Target, thiamine biosynthesis protein ThiS from Eubacteriales: MIKVNGEIINGYEGKTLNEFLCNEGYEITRIAVELNGAIARKKDYQSIILKENDTLEVVTFVGGG

Starting antibody Fv: VH: EVQLVQSGAEVKKPGSSVKVSCKASGYSFLMAAIHWVRQAPGQGLEWIGEIIVVDDATKYNQKFKDRATLTVDKSTSTAYMELSSLRSEDTAVYYCARHYDPGKKKALDVWGQGTLVTVSS VL: DIQMTQSPSSVSASVGDRVTITCKASQSIGDDFAWYQQKPGKSPKLLIYKGGNLESGVPSRFSDSGSGTDFTLTISSLQPEDFATYFCQQAVELPFTFGGGTKVEIK

Predicted starting complex, target first:
Amino acid sequence: MIKVNGEIINGYEGKTLNEFLCNEGYEITRIAVELNGAIARKKDYQSIILKENDTLEVVTFVGGG
Amino acid sequence: EVQLVQSGAEVKKPGSSVKVSCKASGYSFLMAAIHWVRQAPGQGLEWIGEIIVVDDATKYNQKFKDRATLTVDKSTSTAYMELSSLRSEDTAVYYCARHYDPGKKKALDVWGQGTLVTVSS
Amino acid sequence: DIQMTQSPSSVSASVGDRVTITCKASQSIGDDFAWYQQKPGKSPKLLIYKGGNLESGVPSRFSDSGSGTDFTLTISSLQPEDFATYFCQQAVELPFTFGGGTKVEIK
């Protein structure tokens, strides 16, 4: 499981960050993401693999949704 | 503590430009957007634009799109608003304000102290 | 752009009074609105966001209500520190737009 904005989310271990963001309905052009305290750049979303106990912070800006 | 500290008051002539700085501290600067809002004397609040810091992505109020430029310096955690072709109607207090909240808090939760820009002959 | 029409423009009140401020959006904004307090010479301060959520440190005498287009900020028992100007804001789309403000003054 992973923690996203303080909430437990299941089913994404082994998936890319991009898969998670898209499946959960985030607008990629209107967000900022921190993974385990480090900024995840949009260019890296498709290459970052989510792991058990990963912590994500996703900030959503108006117009991204 | 979270702070936005703005540059000092400016007196400008019509036709010139002004660049206001907004130094952020106490939070993850790259995770936030900085908005700029102005308030003419005795008037309400008018939104100028937004910059999403991580991407340098900007959106502008159509009223200002040809004159306003929002930038950031990520190394100093400082946002800038430049307004060109100044007119007397641009006399206002200019604020920077932060949008930063994981989740769905659609609000400007921290504001700078404001920068008075006076445009006069 | 969404227009926010705020009323009244001013209200004279005494400490202990119940004060109500209204805001009307030109189209439905759901609960995507915020309320700000501004004291003279100071920047705005967030009071309420996304309908019904008090910002940390804001007293419980502040509340809001409304849905769709009509929104109300209520101060249940006015305190000396509450004399200020209040603004509503829609946060559903850019450009953000604000109500014209309501000045709450000592009677």

All structures and binding changes here were predicted by a model, not measured.

## Round 1

The swaps were heavy p.Ile52Thr + p.Gly103Thr (each chain numbered sequentially). Ile52 lay against target Arg30 and Phe61, while Gly103 grazed target Asn5, Val58 and Thr60. With both made, predicted affinity fell sharply. No reliable pose emerged, so neither swap could be singled out.

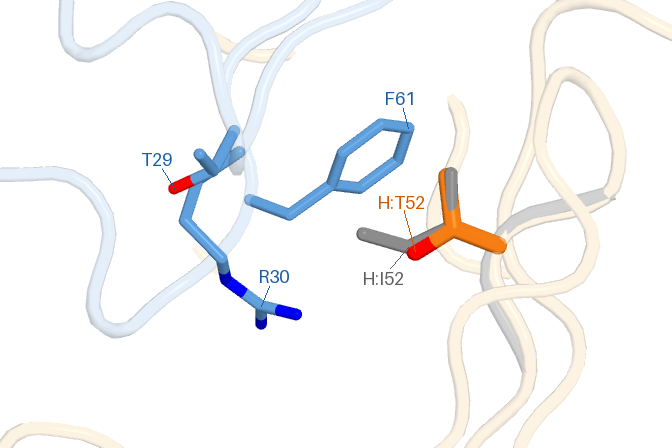
Heavy p.Ile52Thr overlaid on the earlier pose, with the old side chain gray, the new one orange, and target Thr29, Arg30 and Phe61 blue. Throughout, dashed lines are the polar contacts of just the one model drawn; the text follows the consensus of the predictions, so the two can differ.

## Round 2

Heavy p.Ile52Asn + p.Tyr100Phe replaced the same CDR-H2 isoleucine and a CDR-H3 tyrosine resting on target Val59. This variant was predicted to bind far worse. Its placement was uncertain; polar asparagine may have been a poor partner for target Phe61.

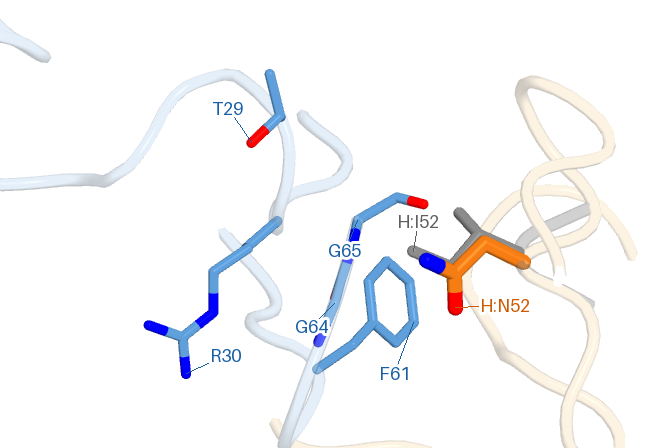
Heavy p.Ile52Asn with target Thr29, Arg30, Phe61, Gly64 and Gly65.

## Round 3

Heavy p.Ile52Tyr + light p.Val92Ala changed that isoleucine again, along with a CDR-L3 valine brushing target Val62. The pair yielded a much weaker modelled grip than the template, still the starting design. No dependable pose resulted, perhaps because tyrosine was too bulky beside target Arg30 and Phe61.

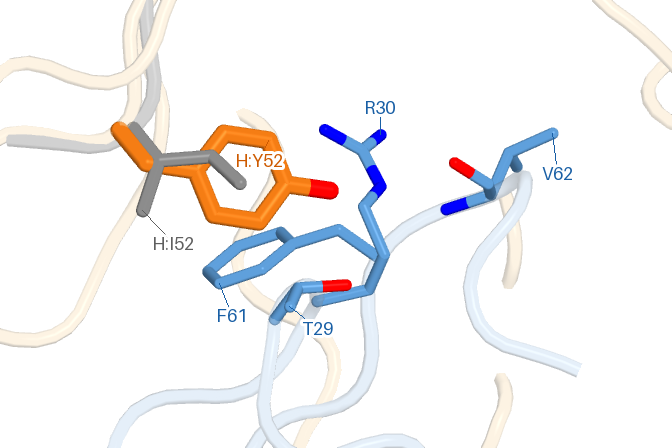
Heavy p.Ile52Tyr overlaid on the earlier pose, with target Thr29, Arg30, Phe61 and Val62.

## Round 4

Next came heavy p.Val54Tyr + light p.Leu94Trp. Val54 skimmed target Ile31, Ala32, Ile39 and Arg41, and Leu94 sat against target Val62. Computed affinity dropped steeply. The complex could not be modelled with confidence; either large ring might have crowded the interface.

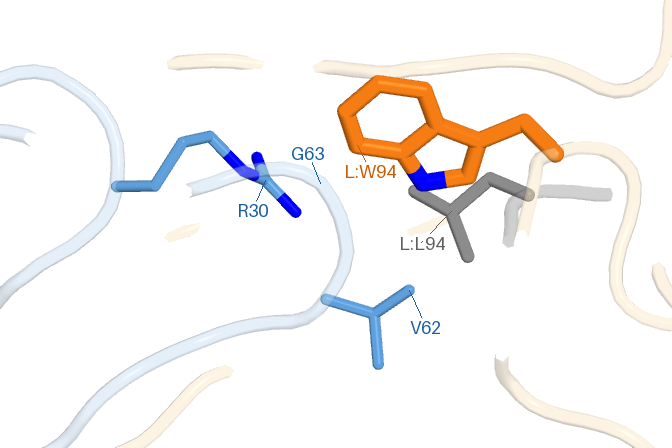
Light p.Leu94Trp overlaid on the earlier pose, with target Arg30, Val62 and Gly63.

## Round 5

Light p.Ala91Val + p.Val92Thr altered two CDR-L3 residues that only just reached target Val62. The variant was expected to bind about equally, and the template stayed. Both replacements remained marginal contacts, which probably explained the tolerance.

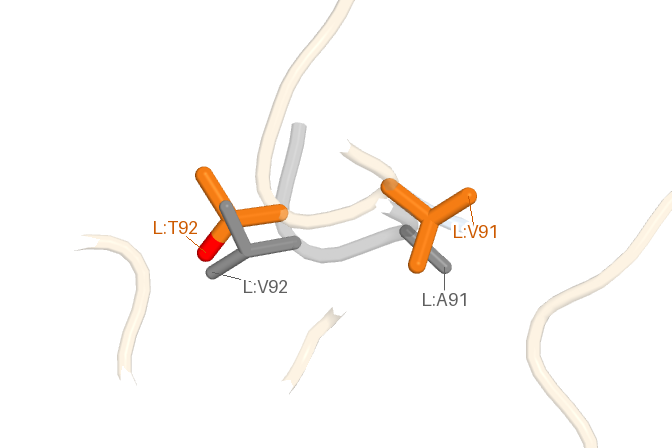
Light p.Ala91Val + p.Val92Thr, with no target residue near enough to draw.

## Round 6

Light p.Val92Glu put a charge where valine had brushed target Val62. The predicted grip was about as firm as the template's, and the swap was not kept. Glutamate also just grazed Val62. Such tolerance suggested that heavy Tyr52 had caused the loss in round 3.

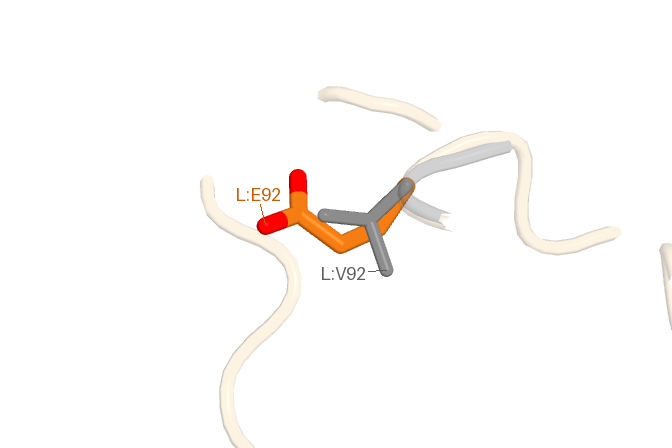
Light p.Val92Glu, with no target residue within drawing distance.

## Round 7

The swaps were heavy p.Met31Tyr + p.Lys106Leu. Met31, in CDR-H1, nestled among target Ala32, Val33, Glu34, Ile39, Glu57 and Val59, while Lys106 leaned on target Val62. Predicted affinity plunged, and no trustworthy pose remained. A rigid ring may not have fitted the target's strands as flexible methionine did, though Leu106 could have contributed.

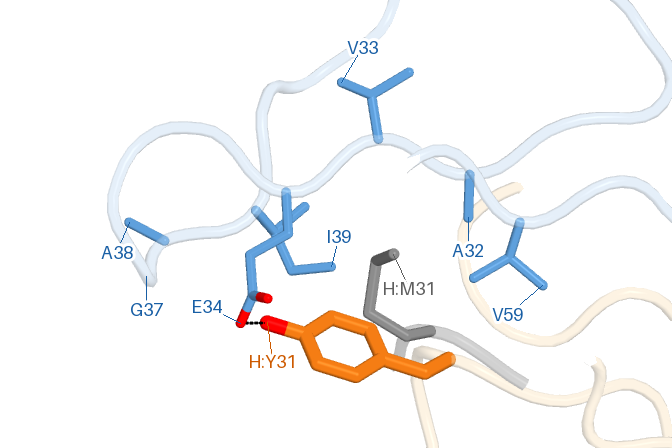
Heavy p.Met31Tyr with target residues including Ala32, Val33, Glu34, Ile39 and Val59.

## Round 8

Heavy p.Glu50Asp shortened a CDR-H2 acid that formed a salt bridge with target Arg30. This variant was predicted to bind better and became the template.

Asp50 kept the bridge. Heavy Lys59 gained a hydrogen bond to the backbone of target Gly63, which light Leu94 now also contacted. Heavy Asp55 traded its salt bridge with target Lys42 for a hydrogen bond to that residue's backbone, and heavy Tyr100 eased off target Val59. The shorter acid perhaps let the binder settle differently.

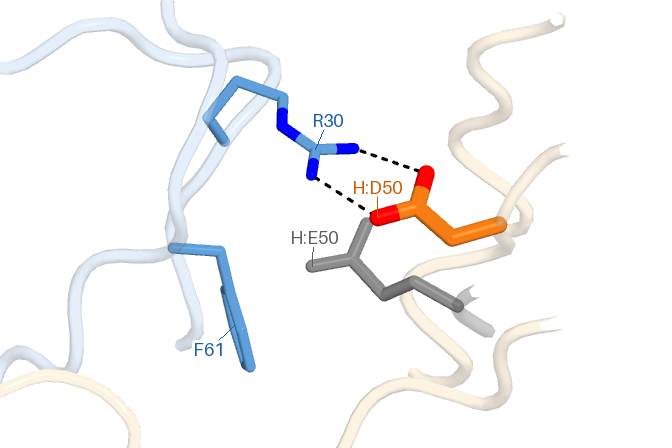
Heavy p.Glu50Asp with target Arg30 and Phe61.

## Round 9

Heavy p.Ile52Val + p.His99Ala trimmed two side chains. Ile52 still pressed on target Arg30 and Phe61, while His99 by now only skimmed target Phe61 and Val62. The pair yielded a firmer modelled grip, and both swaps were carried forward.

Val52 retained both partners, Ala99 grazed Phe61, and heavy Ala57 came to rest on target Thr29. Valine may have preserved nonpolar contact while needing less room, but the two effects were not separated.

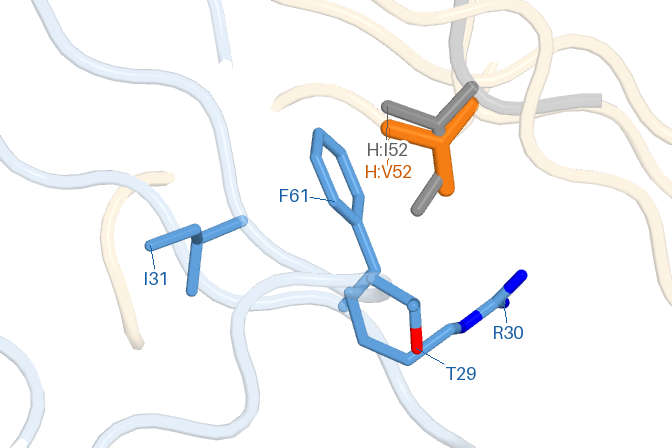
Heavy p.Ile52Val with target Thr29, Arg30, Ile31 and Phe61.

## Round 10

Heavy p.Ala57Asp replaced the CDR-H2 alanine lying on target Thr29. Predicted affinity climbed, giving a new template.

Asp57 made a salt bridge and a backbone hydrogen bond with target Arg30, so a second acid beside that positive charge was the likely benefit. Heavy Ser28 regained a hydrogen bond to target Glu34, and heavy Met31 its contact with target Glu57. Heavy Asp55 recovered its salt bridge to target Lys42, losing its packing and backbone bond there.

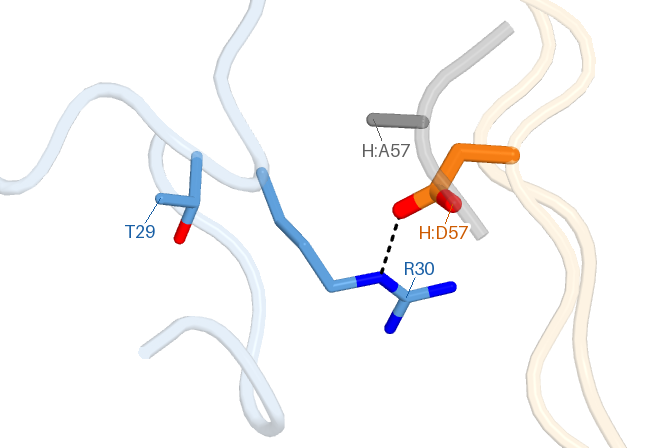
Heavy p.Ala57Asp with target Thr29 and Arg30.

## Round 11

The swaps were heavy p.Pro102Asp + light p.Phe33Leu. Pro102 lay against target Asn5 and Val59, with a backbone hydrogen bond to Asn5; Phe33 had no consistent target contact. The variant was expected to bind about equally and was set aside.

Asp102 kept the hydrogen bond but not the packing, and Leu33 stayed uninvolved. Heavy Met31 reached target Val59, and heavy Asp101 bonded backbone to backbone with target Thr60. Gains and losses may have cancelled.

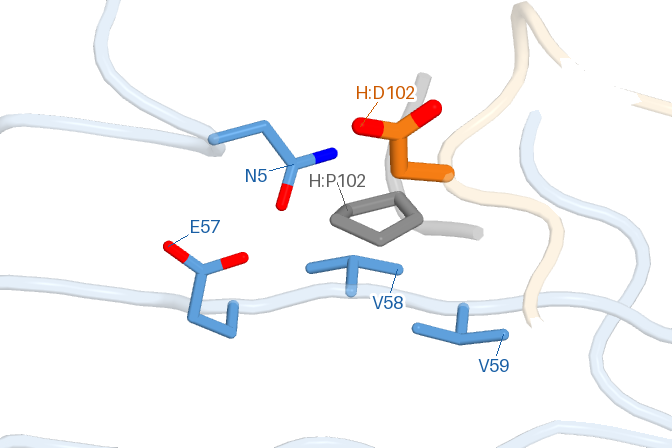
Heavy p.Pro102Asp with target Asn5, Glu57, Val58 and Val59.

## Round 12

Heavy p.Ala99Phe enlarged a CDR-H3 residue that scarcely met target Phe61. The computed grip was about as firm as before, so the template stood. Phe99 lay against target Phe61 and Val62, and the contacts did not explain why this brought no gain.

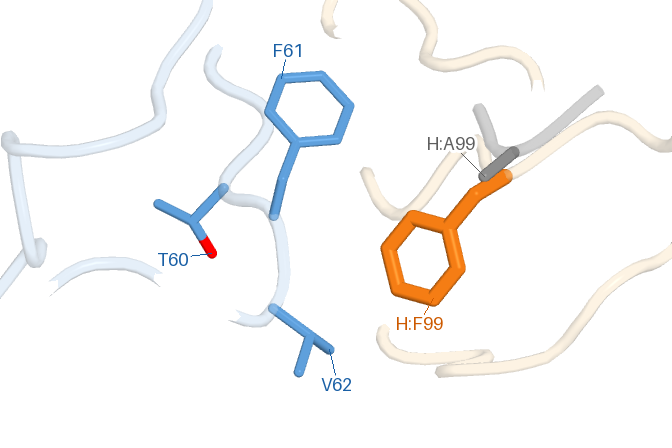
Heavy p.Ala99Phe with target Thr60, Phe61 and Val62.

## Round 13

Heavy p.Ala32Leu + p.Val52Ile enlarged an alanine grazing target Phe61 and a valine seated on target Arg30 and Phe61. Predicted affinity declined, and the pair was dropped. Both positions kept their contacts, but heavy Pro102 lost target Val59. Extra bulk from either swap may have shifted the fit.

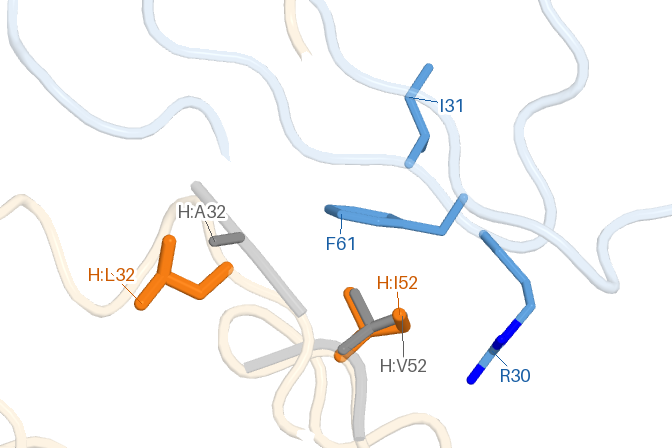
Heavy p.Ala32Leu + p.Val52Ile with target Arg30, Ile31 and Phe61.

## Round 14

Heavy p.Tyr100Phe removed the hydroxyl from a ring that again rested on target Val59. The variant was predicted to bind about equally and was not adopted. Phe100 only brushed Val59. The hydroxyl seemed dispensable, at least in this template, pointing to heavy Asn52 as the problem in round 2.

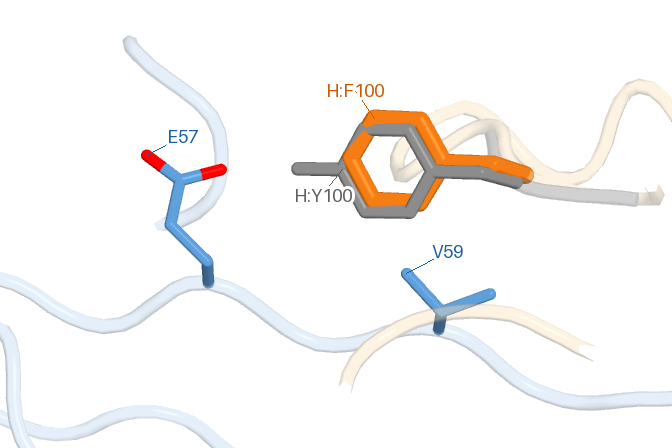
Heavy p.Tyr100Phe with target Glu57 and Val59.

## Round 15

Heavy p.Ala99Phe + p.Pro102Asp combined two earlier CDR-H3 swaps. Ala99 had skimmed target Phe61, and Pro102 had contacted target Asn5 and Val59. The pair yielded a firmer predicted grip than the template and was kept.

Phe99 covered target Phe61 and Val62, while Asp102 retained the backbone hydrogen bond to Asn5. As in round 11, heavy Met31 gained target Val59, and heavy Asp101 paired backbones with target Thr60. Neither swap had helped before, so perhaps the ring paid off only with that backbone bond anchoring the loop.

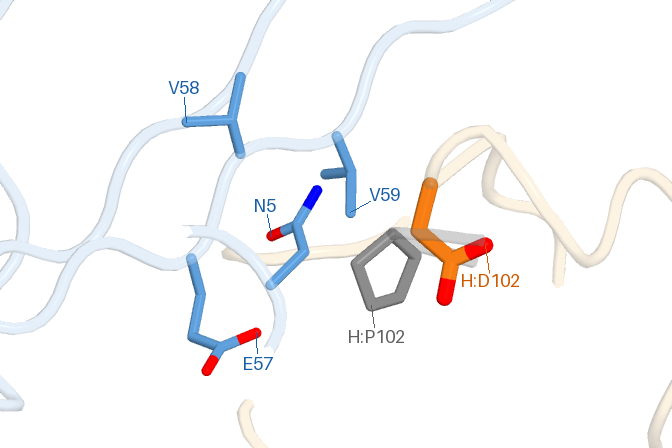
Heavy p.Pro102Asp with target Asn5, Glu57, Val58 and Val59.

## The resulting design

The best design came from round 15 and was predicted to bind far better than the start. It carried heavy p.Glu50Asp + p.Ile52Val + p.Ala57Asp + p.His99Phe + p.Pro102Asp, with the light chain unchanged.

Final sequence: VH: EVQLVQSGAEVKKPGSSVKVSCKASGYSFLMAAIHWVRQAPGQGLEWIGDIVVVDDDTKYNQKFKDRATLTVDKSTSTAYMELSSLRSEDTAVYYCARFYDDGKKKALDVWGQGTLVTVSS VL: DIQMTQSPSSVSASVGDRVTITCKASQSIGDDFAWYQQKPGKSPKLLIYKGGNLESGVPSRFSDSGSGTDFTLTISSLQPEDFATYFCQQAVELPFTFGGGTKVEIK

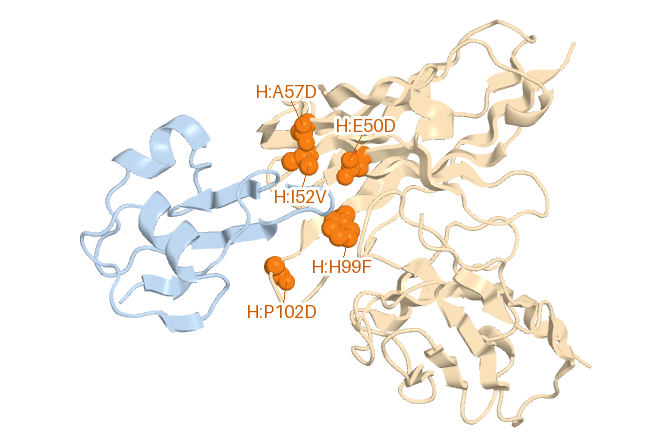
The whole final complex, with the target pale blue, the binder pale orange, and side chains differing from the start as orange spheres.

The predictions favored acids facing the basic residues of ThiS: aspartates at heavy 50 and 57 for target Arg30, and at heavy 55 for target Lys42. Around target Phe61 and Val62, they favored nonpolar cover from heavy Ala33, Val52 and Phe99 and light Leu94 and Phe96. Heavy Phe99 helped only alongside heavy Asp102, with that loop hydrogen-bonded to target Asn5 and Thr60. Flexible heavy Met31 spanned the target's strands, whereas light 91 and 92 were peripheral and tolerant.

The modelled outcomes argued against polar or bulky residues at heavy 52. More tentatively, since these swaps were never isolated, they also discouraged extra bulk at heavy 32 and large aromatic rings at heavy 31, heavy 54 and light 94.